# Designing a nanobody against a DUF2188 protein

The target was a DUF2188 domain-containing protein from Phenylobacterium.

Target sequence: MSDSLPTSERSARYQLAFLTDEWEWEADLVAPGPDQARAAARQALLDLVRKEKPALACVTLLEGAVKVGVWDWVQEQAVWTPL

Starting nanobody, numbered sequentially along the chain: EVQLVESGGGLVQPGRSLTLSCAASGFAVDDSYNGWYRQAPGKQRELVAAISKRNIVYADSVKGRFTISRDNAKNSIYLQMNSLRPEDTALYYCAAYPFLGTKRYWGQGTQVTVSS

Predicted complex (target, then binder):
């Protein structure tokens, strides 16, 4: 449930852009609001790092065409930068 | 349109230094993830150094010898290569993933040859 969702029909409000030193990829993200979307983006980064162990990794959170912020993997910690 | 133009490659002797430059257009380098990659004949392209919003990483083989940096005023990315060795011989590519874009862009590469 999200109280901030518009009444218009939308299949996915958010997207994640994954970036590593080797590849990039986008996926839709369904979340009830921005705090939950940011947390899900963080978890996606953690899952990416655990599975791939990349030299560089980040996950950017988008809402429509707007880049909301990015989670970077820095010294074994996820670090958020609003955009 | 996004463009990346590398320069500064050449033939150098072992133990010498070389600075690679990557002039970027179509995006701001401080709003991008940037990297230097290299590919030696018969090998896969490998990460040399990358700079993100909050992080700088280096391949183990170049730590302590190479330094990546950005110059926002010149909208350029640099790779300072010190104590060069023959195994650093490769075609070096600049790469960028602009935050406002959805894909990674590559330059055409600049050749570095380390040989006596």
């Amino acid at each position: 449930m999200s109280d901030s969702l518009p009444t218009s029909e939308r299949s996915a409000r958010y997207q994640l852009a994954f970036l590593t030193d080797e590849w990039e990829w986008e996926a839709d993200l369904v979340a009830p609001g921005p705090d939950q979307a940011r947390a899900a983006a963080r978890q996606a980064l953690l899952d990416l790092v655990r599975k791939e162990k990349p030299a560089l990794a980040c996950v950017t959170l988008l809402e429509g065409a707007v880049k909301v912020g990015v989670w970077d993997w820095v010294q074994e910690q996820a670090v958020w930068t609003p955009l | 349109e996004v463009q990346l133009v590398e320069s500064g490659g050449g033939l150098v002797q072992p133990g010498r230094s070389l600075t690679l430059s990557c002039a970027a257009s179509g995006f701001a380098v401080d709003d991008s993830y940037n990297g230097w990659y290299r590919q030696a004949p018969g090998k896969q392209r490998e990460l040399v150094a990358a700079i993100s919003k909050r992080n700088i990483v280096y391949a183990d083989s170049v730590k302590g010898r190479f330094t990546i940096s950005r110059d926002n005023a010149k909208n350029s990315i640099y790779l300072q290569m010190n104590s060069l060795r023959p195994e650093d011989t490769a075609l070096y590519y600049c790469a960028a993933y602009p935050f406002l874009g959805t894909k990674r862009y590559w330059g055409q590469g600049t050749q570095v040859t380390v040989s006596s």

All structures and binding effects described here were computed, not measured.

## CDR2 and its neighbouring loops

The first step was K53R. Against the target, this variant was predicted to perform on par with the starting design, which remained the incumbent. In CDR2, Lys53 had rested against the target's Thr81, whereas arginine only grazed the target's Leu83. One long, positive side chain apparently served as well as the other.

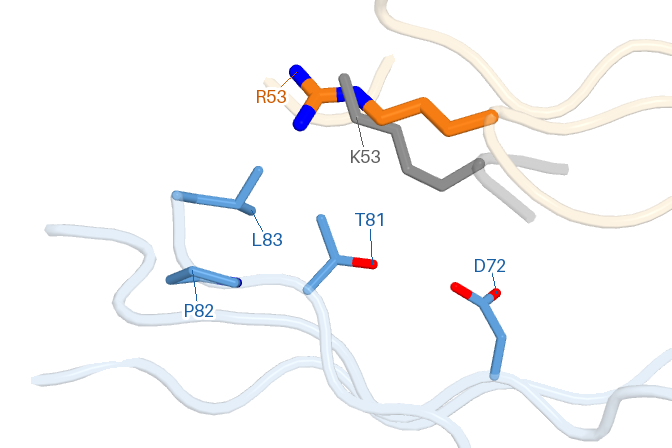
K53R, with the old side chain gray, the new one orange, and target residues Asp72, Thr81, Pro82 and Leu83 blue. These views use one predicted model apiece and draw its polar contacts as dashes; a bond that most other predictions lack is treated as absent in the text.

Next came Y33R/S52T, and the computed verdict was destabilizing for binding. Tyr33 in CDR1 had lain against the target's Leu19, Cys58 and Asp72, hydrogen-bonding to the last, which Ser52 in CDR2 also brushed. The variant could not be placed reliably, and neither swap could be blamed alone.

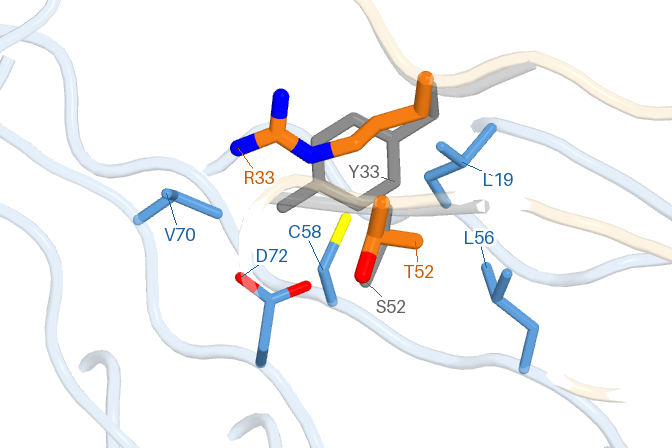
Y33R/S52T laid onto the earlier pose, near target Leu19, Leu56, Cys58 and Asp72.

R54M/R104Q amounted to a predicted setback. Arg54 in CDR2 had touched the target's Val79 and hydrogen-bonded to its Thr81. Arg104 in CDR3 had bonded to the target's backbone at Thr20, Asp21 and Trp23 and formed a salt bridge with its Glu24. No dependable pose emerged, but removing two positive charges beside acidic residues was a plausible cost.

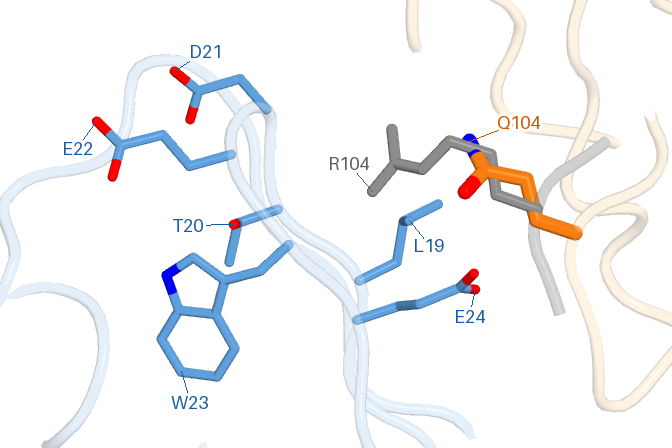
R104Q beside target residues Leu19 through Glu24.

With R54Y, modelled engagement with the target likely faded. The variant's placement was uncertain, but this single swap suggested that an aromatic ring was a poor substitute for arginine's flexible reach and charged tip near the target's Val79 and Thr81.

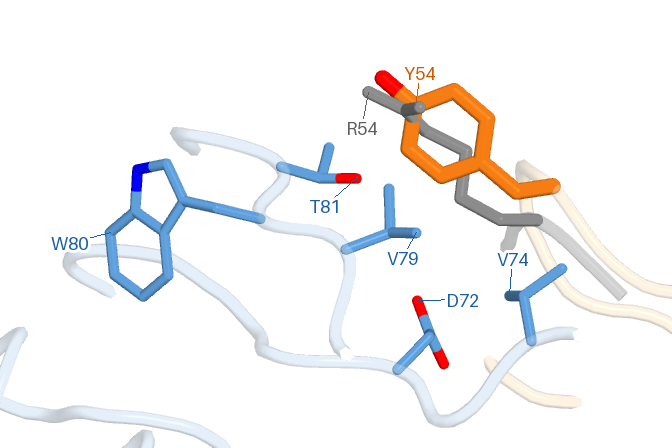
R54Y with target Asp72, Val74, Val79, Trp80 and Thr81.

The A50I/L100Q variant was predicted to perform worse than the incumbent, still the starting design. Ala50 in CDR2 had only skimmed the target's Leu56, and Leu100 in CDR3 its Lys67. With no trustworthy model of the new complex, these faint contacts left the loss unexplained.

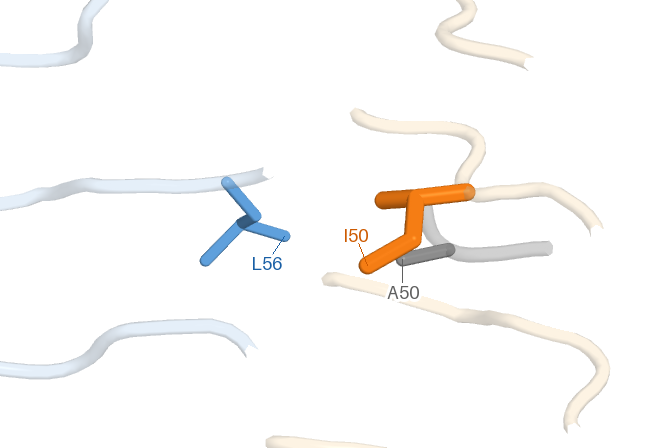
A50I beside target Leu56.

## Around the target's Lys67 and Trp73

For F99I, the computed verdict was stabilizing, and the variant became the incumbent. Like phenylalanine, Ile99 in CDR3 leaned on the target's Leu83 and bonded through its own backbone to the target's Lys67. Elsewhere, the binder's Arg104 lost its hydrogen bond to the target's Asp21. The smaller, branched side chain may have suited the loop, but the contacts did not explain the gain.

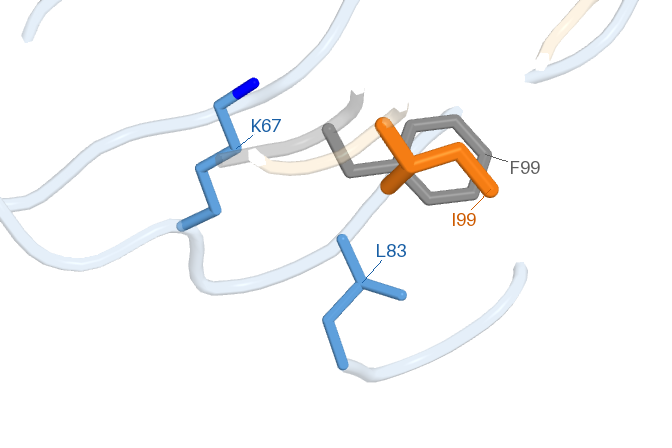
F99I with target Lys67 and Leu83.

N55Q was a predicted improvement and was carried forward. Gln55 in CDR2 kept asparagine's hydrogen bond to the backbone of the target's Trp73 and its contact with neighbouring Val74, while the binder's Arg54 newly reached the target's Asp72. An extra methylene may have let the loop settle while preserving the amide's bond.

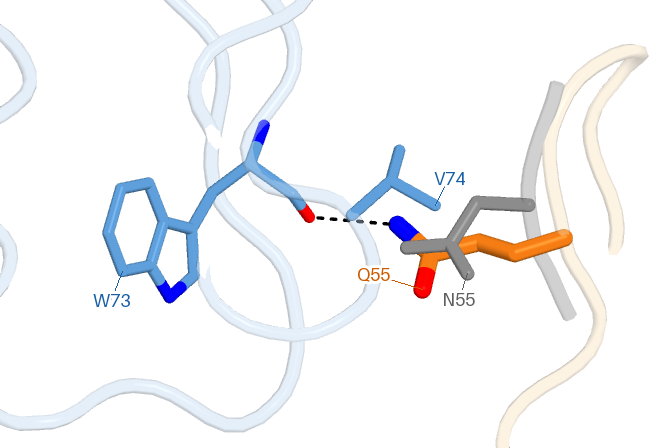
N55Q with target Trp73 and Val74.

With L100V, modelled engagement likely remained steady, so the incumbent stayed. Both leucine and valine made only glancing contact with the target's Lys67. The binder's Thr102 gained a hydrogen bond to the target's Glu26, a reminder that an added bond need not bring a net benefit.

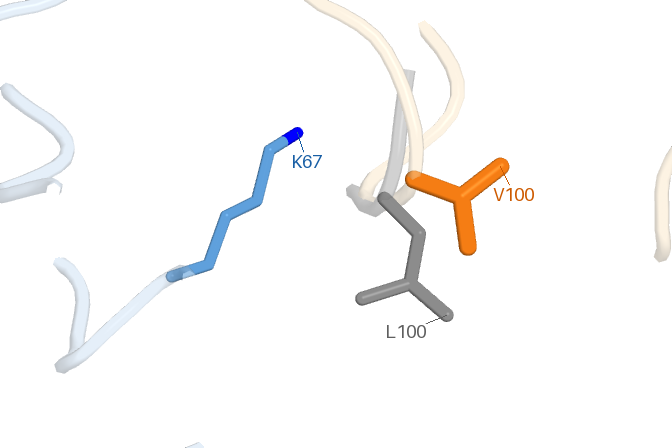
L100V beside target Lys67.

## Across the target's strands

The Y33L variant was predicted to perform far worse than the incumbent. Tyr33 by now spanned the target's Leu19, Leu56, Cys58 and Asp72. Leucine reached only the two leucines and had no hydroxyl to offer Asp72, and the binder's Tyr97 also lost touch with the target's Glu24. This partly greasy, partly acidic patch seemed to suit a broad ring with a polar tip.

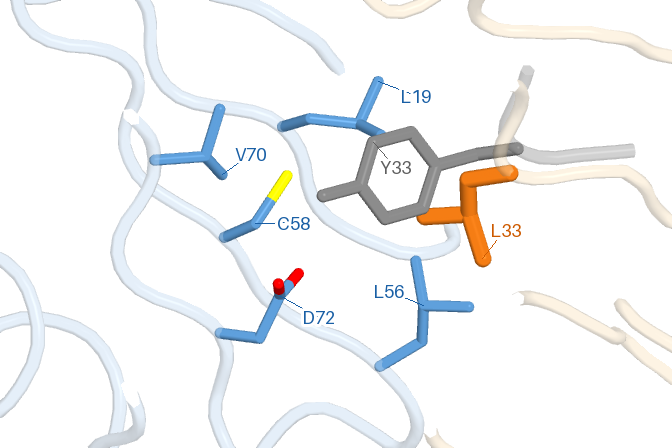
Y33L with target Leu19, Leu56, Cys58, Val70 and Asp72.

The step R54N/Y97F was computed to destabilize binding. Arg54 had stretched along the target's Asp72, Val74 and Val79, bonding to its Thr81 and the backbone of Trp80. The shorter asparagine managed only a hydrogen bond to Asp72 and contact with Val74. In CDR3, Phe97 retained tyrosine's contacts with the target's Leu19 and Glu24. Lost reach at position 54 was the likelier cause, though the pairing prevented proof.

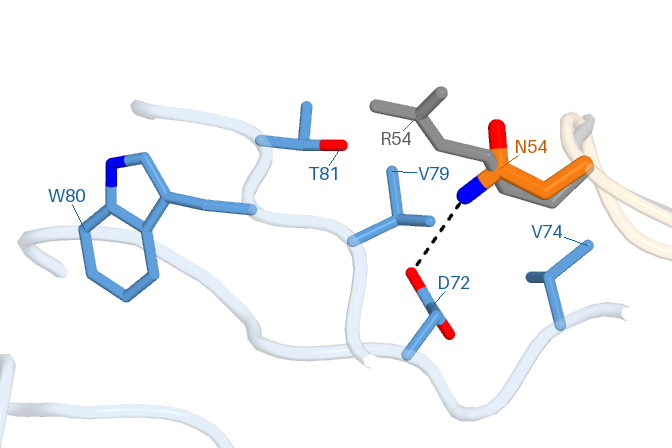
R54N with target Asp72, Val74, Val79, Trp80 and Thr81.

V57F came out as a predicted setback. In CDR2, phenylalanine pressed against the target's Ala55, which valine had scarcely reached, and the binder's Arg54 gained a salt bridge to the target's Asp72. However, the binder's Tyr33 lost contact with the target's Leu56, suggesting that the bulky ring disturbed nearby packing.

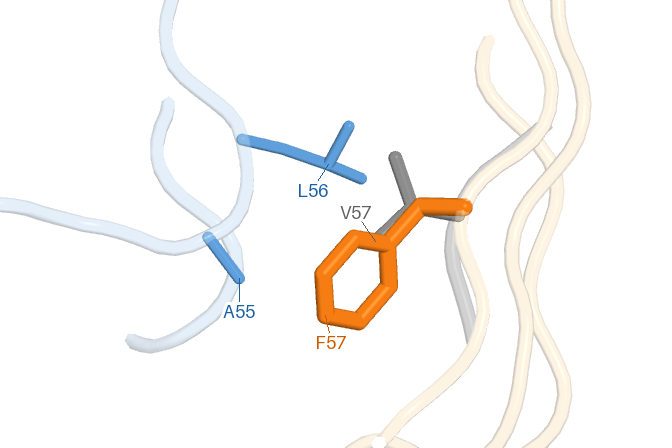
V57F with target Ala55 and Leu56.

K53R was then tried on the incumbent carrying F99I/N55Q. Modelled engagement likely intensified, and the swap was kept. Neither lysine nor arginine held a lasting contact with the target, so the interface offered no explanation. The same swap had been neutral earlier, so its effect may have depended on the surrounding sequence.

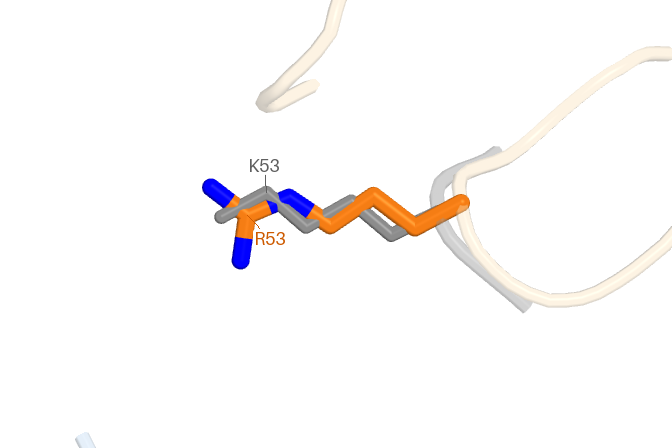
K53R, with no target residue close enough to be drawn.

The S52T/V57I variant was predicted to outperform the incumbent and replaced it. Thr52 lightly met the target's Leu56, where serine had lacked a stable contact, and Ile57 nestled against both Ala55 and Leu56 of the target. The binder's Arg104 also regained bonds to the target's backbone at Asp21 and Trp23. Modest aliphatic growth may have fitted this patch better than a ring, although neither swap could take sole credit.

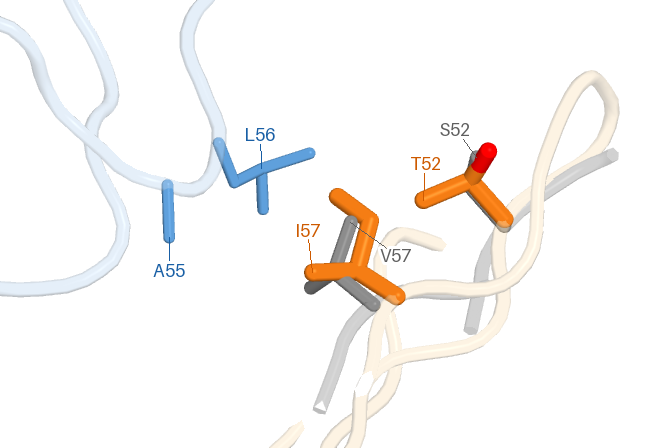
S52T/V57I with target Ala55 and Leu56.

## The loops facing the target's acidic residues

For Y33R/I99P, the computed verdict was strongly destabilizing. Arg33 kept contact with the target's Leu19 and Cys58 and formed a salt bridge to its Asp72, but no longer reached its Leu56. The binder's Arg54 lost its own salt bridge to Asp72, hinting that the arginines competed for one carboxylate. Pro99 preserved the backbone bond to the target's Lys67, while the binder's Arg104 let go of the target's Asp21. Either swap could have contributed.

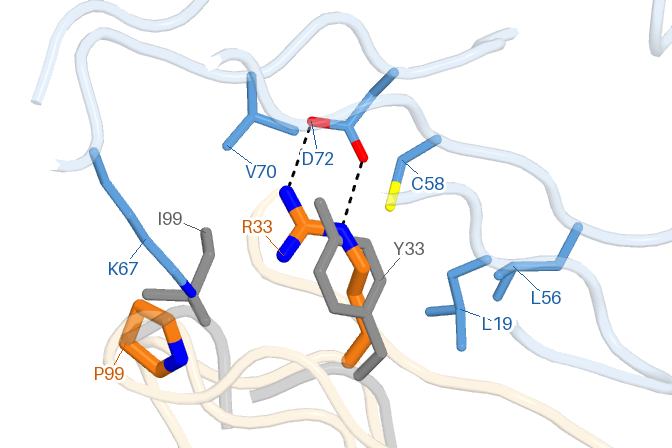
Y33R/I99P with target Leu19, Leu56, Cys58, Lys67 and Asp72.

K103Y/R104Y was a large predicted setback. In CDR3, Lys103 had hardly touched the target's Glu24, whereas Arg104 had bonded to it through its own main chain and also held the target's backbone at Thr20, Asp21 and Trp23. The variant found no convincing orientation. Arginine can donate several hydrogen bonds at once, so its removal was the more plausible cause.

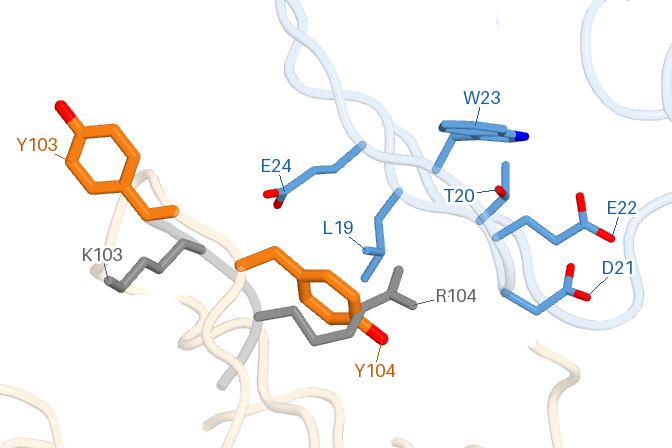
K103Y/R104Y beside target residues Leu19 through Glu24.

With R53S/R54L, modelled engagement likely faded. Ser53 gave up only a slight contact with the target's Thr81. Leu54 still lay along the target's Asp72, Val74 and Val79, but lacked arginine's salt bridge to Asp72 and hydrogen bond to Thr81. This suggested that packing alone was insufficient, although the swap at 53 may also have mattered.

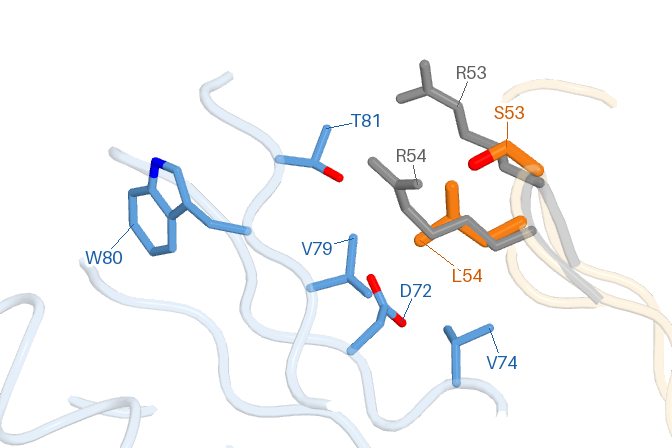
R53S/R54L with target Asp72, Val74, Val79 and Thr81.

The Q55F/R104K variant was predicted to perform far worse than the incumbent. Phenylalanine lacked the amide of Gln55, which had bonded to the target's Trp73. Lysine kept the charge of Arg104 but not the forked tip suited to the target's backbone around Asp21. Without a reliable pose, either loss remained a possible cause.

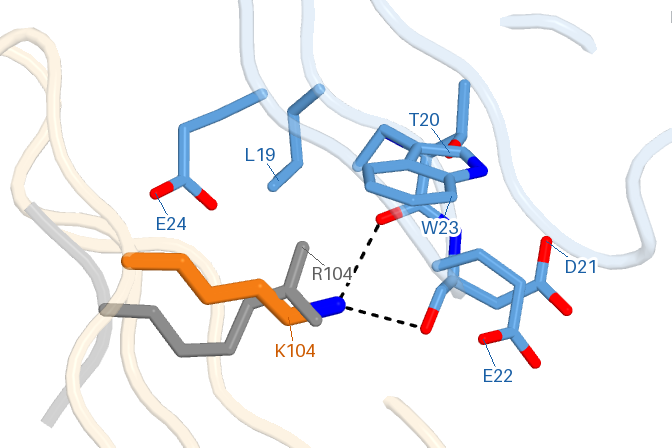
R104K beside target residues Leu19 through Glu24.

Y97N was computed to be strongly destabilizing. Like tyrosine, Asn97 touched the target's Leu19, but the binder's Arg104 lost its bond to the backbone of the target's Trp23. That small change hardly accounted for so large a drop. The ring may have covered Leu19 more fully and braced CDR3.

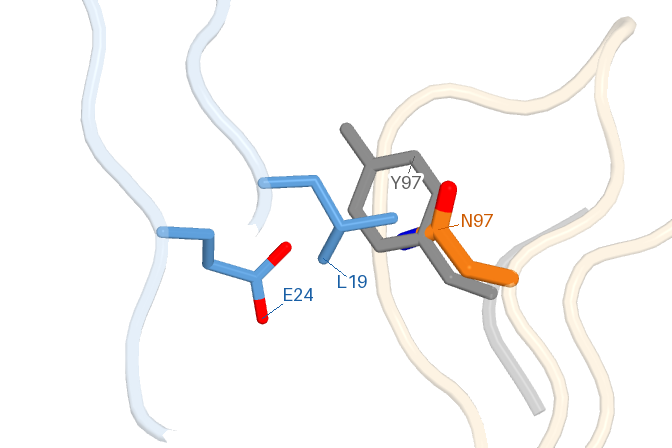
Y97N with target Leu19 and Glu24.

## The whole interface

The best design carried S52T/K53R/N55Q/V57I/F99I. It was predicted to bind far better than the start, with a confidently modelled interface.

Final sequence: EVQLVESGGGLVQPGRSLTLSCAASGFAVDDSYNGWYRQAPGKQRELVAAITRRQIIYADSVKGRFTISRDNAKNSIYLQMNSLRPEDTALYYCAAYPILGTKRYWGQGTQVTVSS

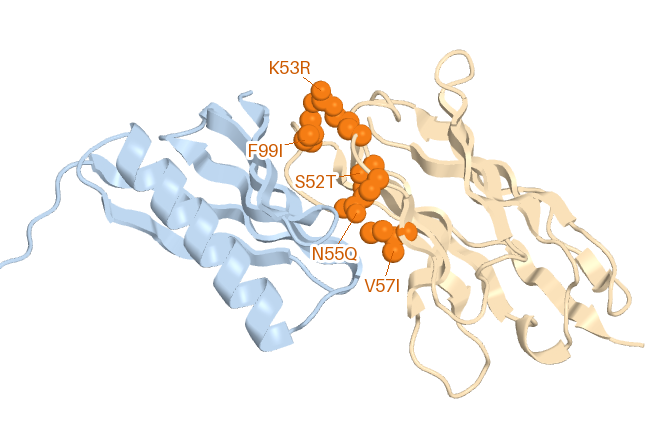
The final complex, with the target pale blue, the binder pale orange and the changed side chains as orange spheres.

The predictions favored keeping four binder anchors. Tyr33 supplied a ring and hydroxyl spanning the target's Leu19, Leu56, Cys58 and Asp72. Arg54 provided length and charge for the target's Asp72 and Thr81, Tyr97 set an aromatic ring against its Leu19, and Arg104 bonded to its backbone at Thr20, Asp21 and Trp23. The case for Arg104 rested only on paired swaps.

Around these anchors, the models favored conservative changes: glutamine at 55, isoleucine at 99, threonine at 52 together with isoleucine at 57, and, in the later background, arginine at 53. They disfavored a bulky ring at 57, a small polar residue at 97, and replacements that preserved only an anchor's greasiness or only its charge.